Variants of a 72-residue minibinder on a hemerythrin-like domain

The target is a hemerythrin-like domain-containing protein from Pseudomonadota.

Target sequence: MISIRDVMTTDHKRCDALYAQAELYVSNNDWENAQIFANDFIESLLSHFTHEEEILFPAFEDATGMRHGPTEMMRHEHEQMRALVSELDIALKEKNRDRYIGLSETLLIYMQQHNMKEEQMLYPMIDTDCADRAEELTKDIISKTNHAA
Starting binder, the first parent sequence: DELERLAEEFLRRAREAVERGDSEGLHEAYEEFQREFFELLRDGPADRREILRLLNRAAREIFIELVELYRR

The two are predicted to dock like this:
């Protein structure tokens, strides 16, 4: 059976690939492709946050009683990244290359450190503390992320 | 300079919150530093990548402490 860590790390890599594609097209002033791939990145990243907030974090919080610990910190970091993504979207619509690149560099550094905390610590903890629900949780996330999207 | 001041203030408040077991105070400090830090990134100095790495390293250490506190 595939672990929560494996499913979610794979989704991080998918978002990273979309980020890189979008950034490339913006850097080249290819706004037709930039809008396609940046919108895909934004949608993918925001969906990733929603799946964590609605499926994984509640399961962990219920299983452990940790409601004001690591998952609360991750929820706050999600809100900061949502704000950055909102500004990124504005820069995209304005075709403001320099603004987009600056925002995307800030987002990348923040996102990588956020993802590291999840991959190295939080996801393994969820696999351990929600082990009896791991198949249910991974199936739910895969279905919602899934290729039907 | 201002980013260094923010990092030092964050680390002080975070350390104090961890010592007294105050997870609410820790989250408040972290949120305030995130807000101020991102405001400065819009107008701030060239070293923001270095400051981000420092803050995130410290946040990771405190993240571990939060986990250990609740598992006891």

Every structure and every outcome below is computed; none comes from a binding experiment.

The first mutant carries phenylalanine in place of Arg42 on helix 2, and alanine in place of Phe63 and glycine in place of Arg71 on helix 3. The complex it forms with the target is likely looser than with the parent sequence, which stays. In the parent, Phe63 lies against target Pro70, Met73, Met74, Lys117 and Met121, while the two arginines make only marginal contact. The mutant has no reliable predicted placement, so its new contacts are unknown. Alanine is much smaller than phenylalanine and probably leaves that hydrophobic patch underfilled.

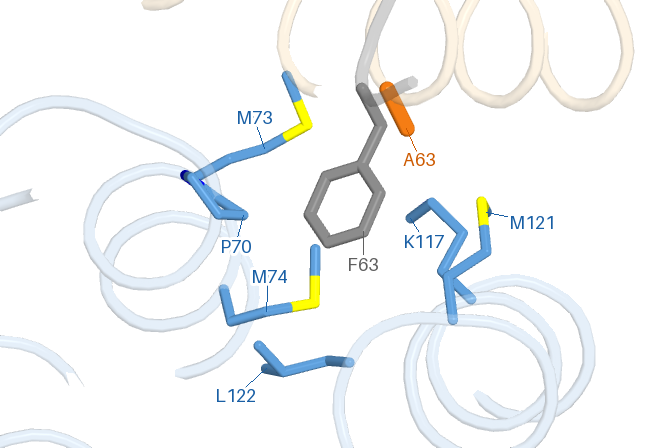
Alanine in place of binder Phe63, laid onto the earlier pose, near target Pro70, Met73, Met74, Lys117, Met121 and Leu122; old side chain gray, new one orange, target residues blue. In every panel, a dashed line is a polar contact in that particular model; the text counts only contacts that most of the models share.

The next mutant has three helix 3 substitutions: glutamine in place of Asn56, isoleucine in place of Val67 and phenylalanine in place of Tyr70. It looks like a worse binder than the parent sequence, by prediction, and is dropped. Asn56 had rested on target Gln113, Val67 on Pro70 and Met125, and Tyr70 on Met66 and His68. All three changes are modest in size, the mutant's pose is uncertain, and the old contacts do not show which one matters.

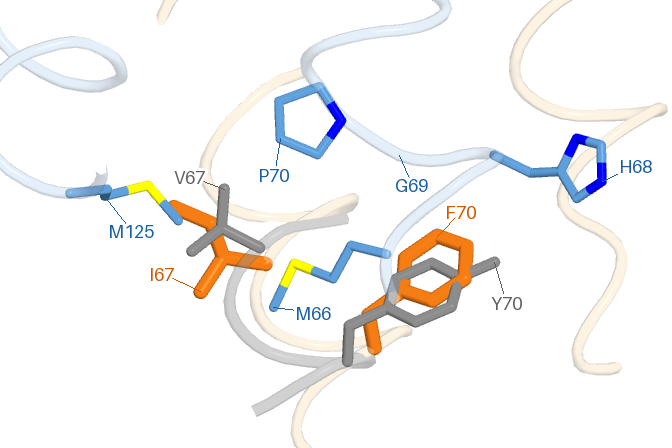
Phenylalanine in place of binder Tyr70 and isoleucine in place of Val67, with target Met66, His68, Gly69, Pro70 and Met125.

Tyrosine in place of Glu31 and lysine in place of Gln34, both on helix 2, with methionine in place of Arg49 on helix 3: a probable impairment on the target, so the parent sequence stays. Glu31 had a hydrogen bond to target His76, and Gln34 one to target Tyr110; Arg49 only grazed Ile109. The mutant cannot be placed with confidence. Losing the two polar partnerships may contribute, though the substitutions are not separated.

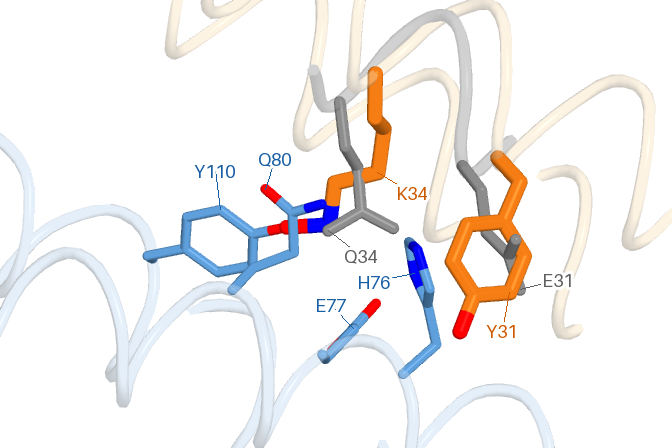
Lysine in place of binder Gln34 and tyrosine in place of Glu31, with target His76, Glu77, Gln80 and Tyr110.

Next come asparagine in place of Phe38 on helix 2, and tyrosine in place of both Phe63 and Arg71 on helix 3. The predicted interface is likely worse than that of the parent sequence, which is kept. Phe38 had covered target Gln80, Leu84 and Tyr110, and Phe63 the Pro70 and methionine patch. No dependable pose shows what replaces those contacts. The likely cost is polarity: asparagine is a poor stand-in for a phenylalanine, and tyrosine brings a hydroxyl to a largely hydrophobic patch.

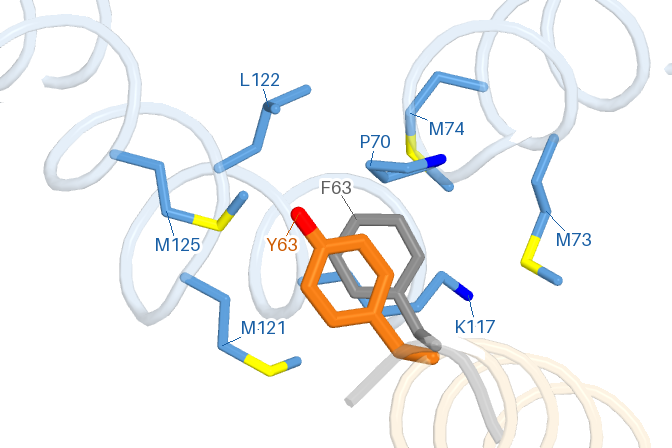
Tyrosine in place of binder Phe63, laid onto the earlier pose, with target Pro70, Met73, Met74, Lys117, Met121, Leu122 and Met125.

The following mutant keeps to hydrophobic swaps on helix 3: isoleucine in place of Leu52, leucine in place of Phe63 and methionine in place of Ile64. Its complex with the target is likely looser than the parent's, and none of the three is carried forward. Leu52 had met target Ile109 and Ile64 had met Met121, with Phe63 on its broad patch. The new arrangement is unresolved. Leucine is smaller than phenylalanine and lacks its aromatic ring, which may leave the patch less well covered.

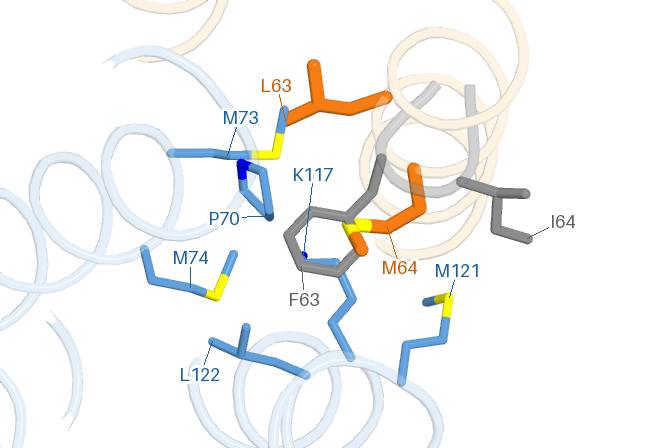
Leucine in place of binder Phe63 and methionine in place of Ile64, laid onto the earlier pose, with target Pro70, Met73, Met74, Lys117, Met121 and Leu122.

Tyrosine in place of Phe38 and glutamate in place of Arg42, both on helix 2, are combined with isoleucine in place of Val67 on helix 3. This mutant looks like a worse binder than the parent sequence, again by prediction, and the parent stays. Arg42 had lain at the edge of target Glu87. With no trustworthy pose, the new contacts cannot be read, but a glutamate there would place like charges near each other, a plausible part of the loss.

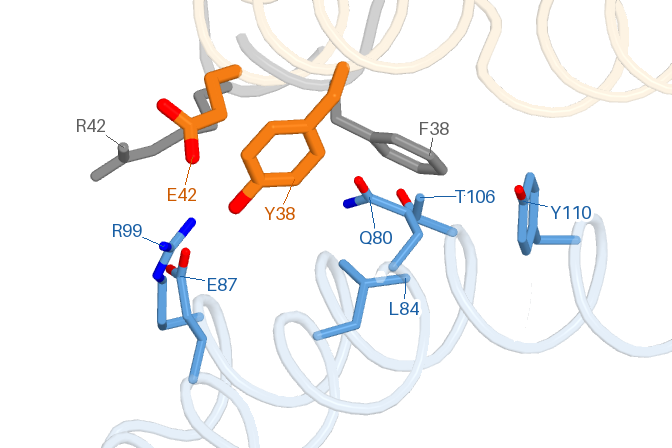
Tyrosine in place of binder Phe38 and glutamate in place of Arg42, laid onto the earlier pose, with target Gln80, Leu84, Glu87, Arg99, Thr106 and Tyr110.

Serine in place of His27 on helix 2, with methionine in place of Arg49 and glutamate in place of Leu66 on helix 3: a probable impairment on the target, and the parent sequence stands. His27 had hydrogen-bonded to the backbone of target His68 and Gly69 and rested on Glu72 and Met73; Leu66 had covered Gly69 and Met73. The mutant's placement is unclear. Putting a charged glutamate where leucine met a methionine is a likely contributor.

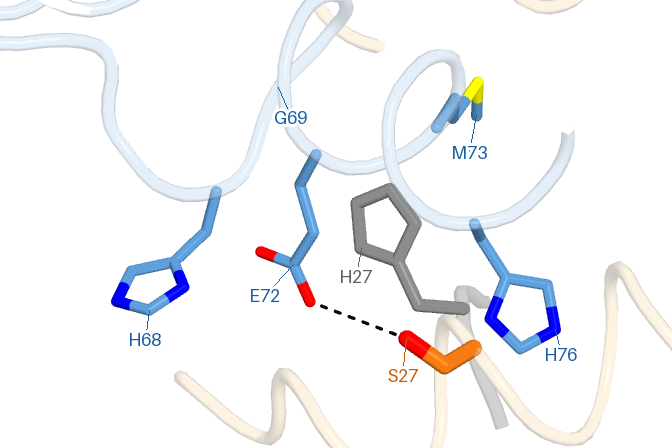
Serine in place of binder His27, with target His68, Gly69, Glu72, Met73 and His76.

The next mutant has histidine in place of Gln34 on helix 2, and arginine in place of Leu52 and serine in place of Ala59 on helix 3. Its predicted interface is likely far better than the parent's, and all three substitutions are carried forward. His34 exchanges the hydrogen bond to target Tyr110 for one to Gln113. Arg52 still rests on Ile109, and Ser59 gains hydrogen bonds to Gln113 and Lys117. The added polar contacts probably help, but the credit belongs to the set.

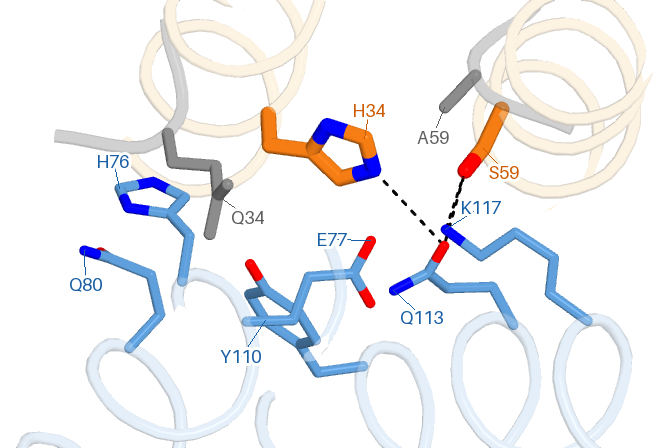
Histidine in place of binder Gln34 and serine in place of Ala59, with target His76, Glu77, Gln80, Tyr110, Gln113 and Lys117.

On this new parent, leucine replaces Arg60 and Phe63, and isoleucine replaces Val67, all on helix 3. The complex formed with the target is likely much looser than with the parent sequence, so the three are discarded. Leu60 keeps the contact with target Met116, and Ile67 trades Pro70 for Met121 while holding Met125. Leu63, however, retains only Pro70 and Lys117, losing Met74 and Met121. The smaller side chain probably covers too little of the patch.

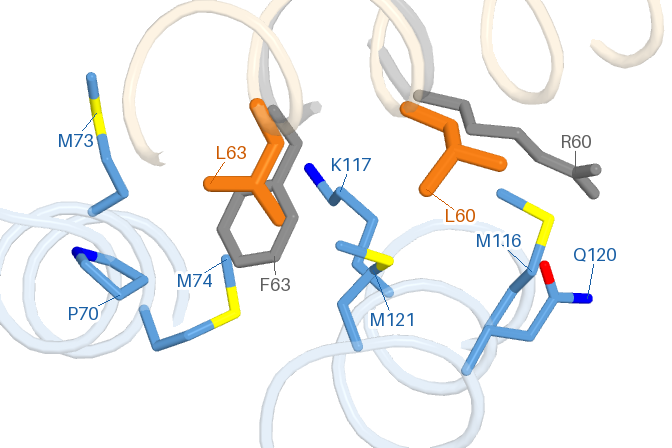
Leucine in place of binder Phe63 and of Arg60, with target Pro70, Met73, Met74, Met116, Lys117, Gln120 and Met121.

Aspartate in place of Tyr30 on helix 2 now joins isoleucine in place of Asn56 and alanine in place of Tyr70 on helix 3. The mutant looks like a far better binder than the parent sequence, in prediction, and becomes the new parent. Asp30 keeps target Met73 but loses its hydrogen bonds to Glu77 and Lys117, and sits near Glu77 with like charge. Ala70 keeps only Met66. Ile56 gains a firmer contact with Gln113, and Phe63 regains Met73. These contacts do not fully explain so large a gain, nor say which substitution drives it.

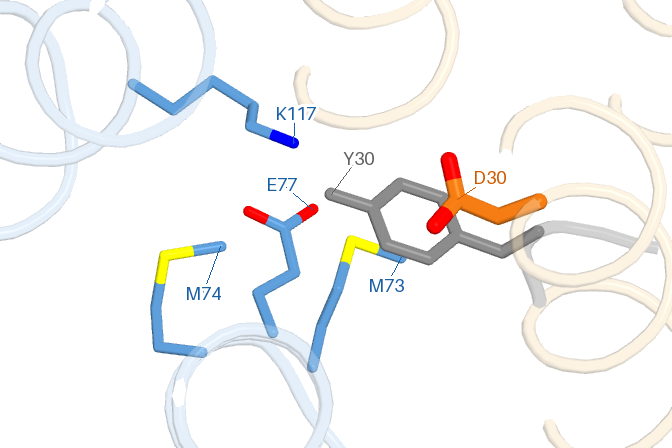
Aspartate in place of binder Tyr30, with target Met73, Met74, Glu77 and Lys117.

Isoleucine in place of Ser23 on helix 2, and of Leu55 and Val67 on helix 3: a probable improvement on the target, and all three are kept. Ile23 gives up a hydrogen bond to the backbone of target His68. Ile55 now rests on Ile109 and Gln113, and Ile67 reaches Pro70 and Met121 as well as Met125. Greater hydrophobic contact on helix 3 probably outweighs the lost hydrogen bond.

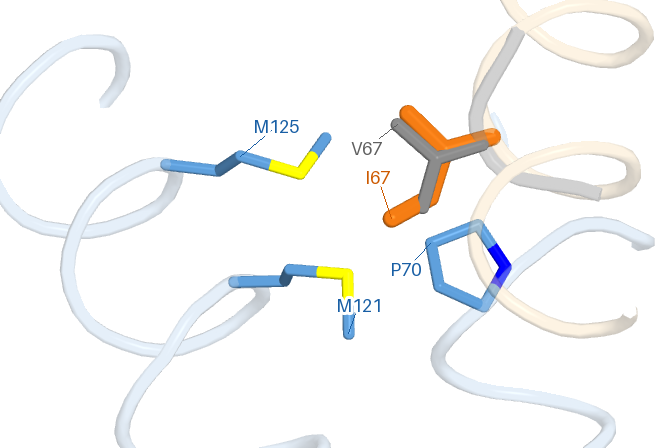
Isoleucine in place of binder Val67, with target Pro70, Met121 and Met125.

Three helix 3 substitutions follow: aspartate in place of Phe63, tyrosine in place of Ile64 and isoleucine in place of Leu66. The predicted interface is likely far worse than that of the parent sequence, which remains. The binder settles in a different pose, where Asp63 and Tyr64 have no lasting contact with the target and Ile66 meets Ala17. A charged aspartate is ill suited to the methionine-rich patch that Phe63 covers, which may help explain the shift.

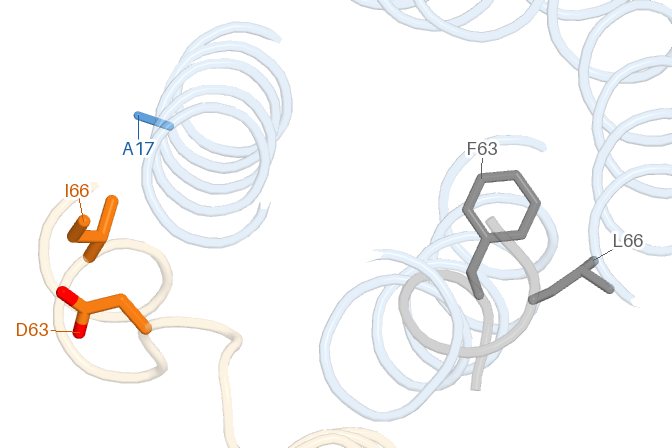
Aspartate in place of binder Phe63 and isoleucine in place of Leu66, with the old binder laid onto the new pose and target Ala17 drawn.

Lysine in place of Arg42 on helix 2 is tried with valine in place of Ile56 and arginine in place of Leu66 on helix 3. The complex with the target is likely much looser than the parent's, and the mutant is set aside. Arg42 had a salt bridge with target Glu87; Lys42 holds nothing steadily. Val56 makes only slight contact, while Arg66 keeps Gly69 and Met73 and even adds a hydrogen bond to the backbone of His68. The lost salt bridge is a likely factor, but not an isolated one.

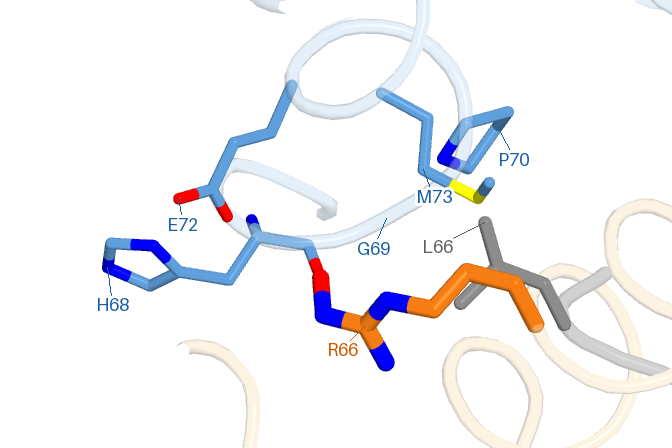
Arginine in place of binder Leu66, with target His68, Gly69, Pro70, Glu72 and Met73.

The next mutant bears isoleucine in place of Leu41 on helix 2, and lysine in place of Arg48 and valine in place of Arg52 on helix 3. It looks like neither a better nor a worse binder than the parent sequence, as modelled, and the parent is retained. Ile41 adds target Thr106 to Ile109. Lys48 stays against Glu105 without the salt bridge, and Val52 keeps Ile109 but loses a hydrogen bond to Gln112. Small gains and losses probably offset each other.

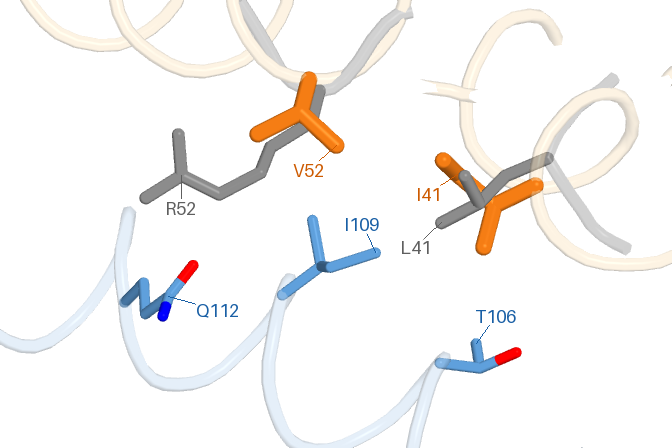
Isoleucine in place of binder Leu41 and valine in place of Arg52, with target Thr106, Ile109 and Gln112.

Phenylalanine in place of His34, glutamate in place of Phe38 and histidine in place of Leu41, all on helix 2: a probable and severe impairment on the target, so the parent sequence stays. Phe34 keeps target Tyr110 but loses the hydrogen bond to Gln113. Glu38 gains a salt bridge with Arg99, yet gives up Ile109 and Tyr110 and lies near the like-charged Glu87. His41 swaps Ile109 for Thr106. Charge in place of an aromatic side chain at 38 probably costs more than the salt bridge returns.

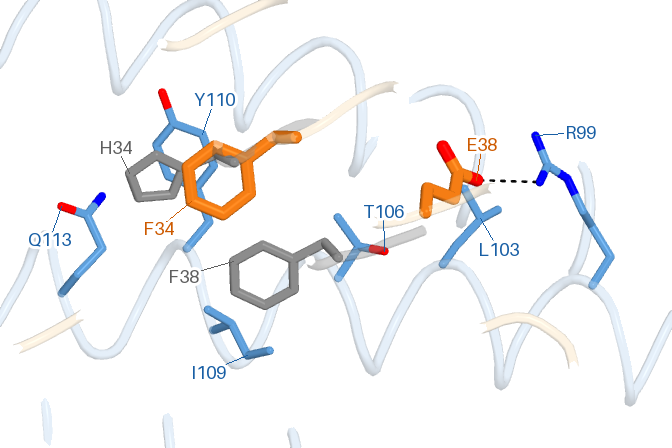
Glutamate in place of binder Phe38 and phenylalanine in place of His34, with the old binder laid onto the new pose and target Arg99, Leu103, Thr106, Ile109, Tyr110 and Gln113.

Arginine in place of Glu31 on helix 2 is combined with glycine in place of Ser59 and lysine in place of Arg71 on helix 3. The predicted interface is likely equal to that of the parent sequence, and nothing is carried forward. Arg31 gains a salt bridge with target Glu72 and still rests on His76. Gly59, with no side chain to offer, loses the hydrogen bond to Gln113. Lys71 keeps Met66. The new salt bridge may compensate for what is lost at 59.

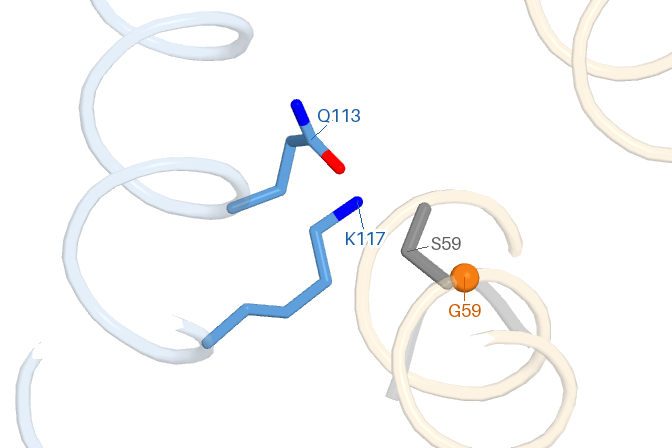
Glycine in place of binder Ser59, with target Gln113 and Lys117.

Alanine in place of Glu31 on helix 2 comes with leucine in place of Arg48 and proline in place of Leu66 on helix 3. The complex formed with the target is likely far looser than with the parent sequence, which stands. The pose changes, and none of the three positions keeps a steady target contact, so His76, the salt bridge to Glu105, and the Gly69 and Met73 contacts all go. Proline disfavors the middle of a helix, a likely reason for the disruption.

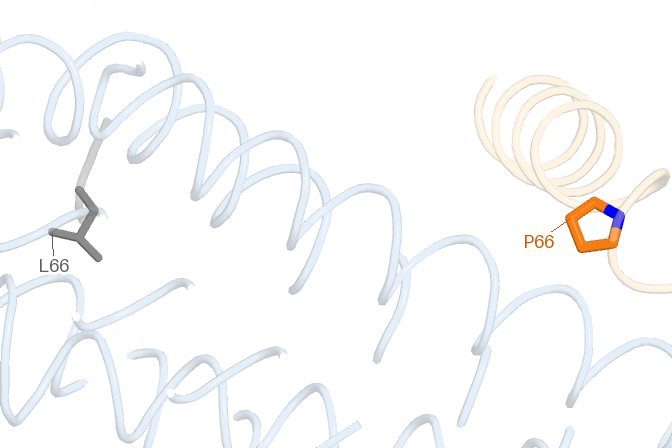
Proline in place of binder Leu66, with the old binder laid onto the new pose; no target residue is close enough to be drawn.

Finally, helix 3 takes aspartate in place of Arg52, and glutamine in place of both Ile64 and Ala70. This mutant looks like a far worse binder than the parent sequence, by prediction, and is not adopted. Asp52 keeps target Ile109 but loses the hydrogen bond to Gln112. Gln64 touches Met121 only lightly, while Gln70 adds Gly69 to Met66. Polar glutamine is probably a weak match for Met121, though the three effects are not separated.

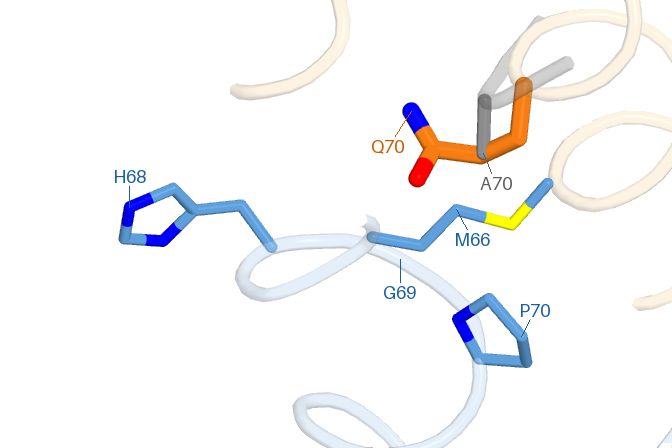
Glutamine in place of binder Ala70, with target Met66, His68, Gly69 and Pro70.

The best design overall is therefore the parent sequence set by the isoleucine substitutions at 23, 55 and 67, which also carries His34, Arg52, Ser59, Asp30, Ile56 and Ala70. It is predicted to be far better than the starting binder.

Final binder sequence: DELERLAEEFLRRAREAVERGDIEGLHEADEEFHREFFELLRDGPADRREIRRLIIRASREIFIELIELARR

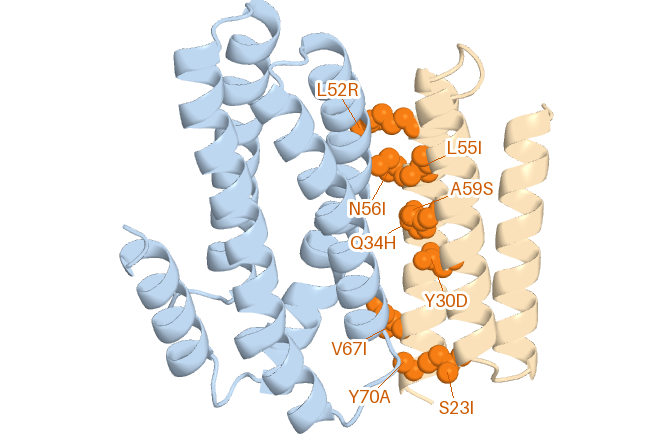
The whole final complex, target pale blue and binder pale orange, with side chains that differ from the start shown as orange spheres.

What the predictions favor is a hydrophobic core edged by selected polar contacts. Phenylalanine at binder position 63 is the clearest anchor, on target Pro70, Met73, Met74, Lys117, Met121 and Leu122; alanine, tyrosine, leucine and aspartate all appear in weaker mutants, though never alone. Phenylalanine at 38 is likewise favored beside Thr106, Ile109 and Tyr110, over asparagine, tyrosine or glutamate. Leucine at 66 suits Gly69 and Met73, and isoleucine at 64 suits Met121; the replacements tried there all come in losing combinations. Isoleucine at 55, 56 and 67 extends this surface, but at 67 it also appears in weaker mutants, so it is no guarantee.

Around that core, Arg42 is best kept to pair with Glu87, and His34 to reach Gln113. Position 52 tolerates arginine or valine in the combinations tried, while aspartate appears only in a much weaker one. Position 31 accepts glutamate or arginine, and serine at 59 is useful but perhaps not essential. Asp30 and Ala70 belong to a strongly improved set, for reasons the contacts leave open. The main things to avoid are acidic side chains on the hydrophobic patches, shrinking Phe63, and proline within helix 3.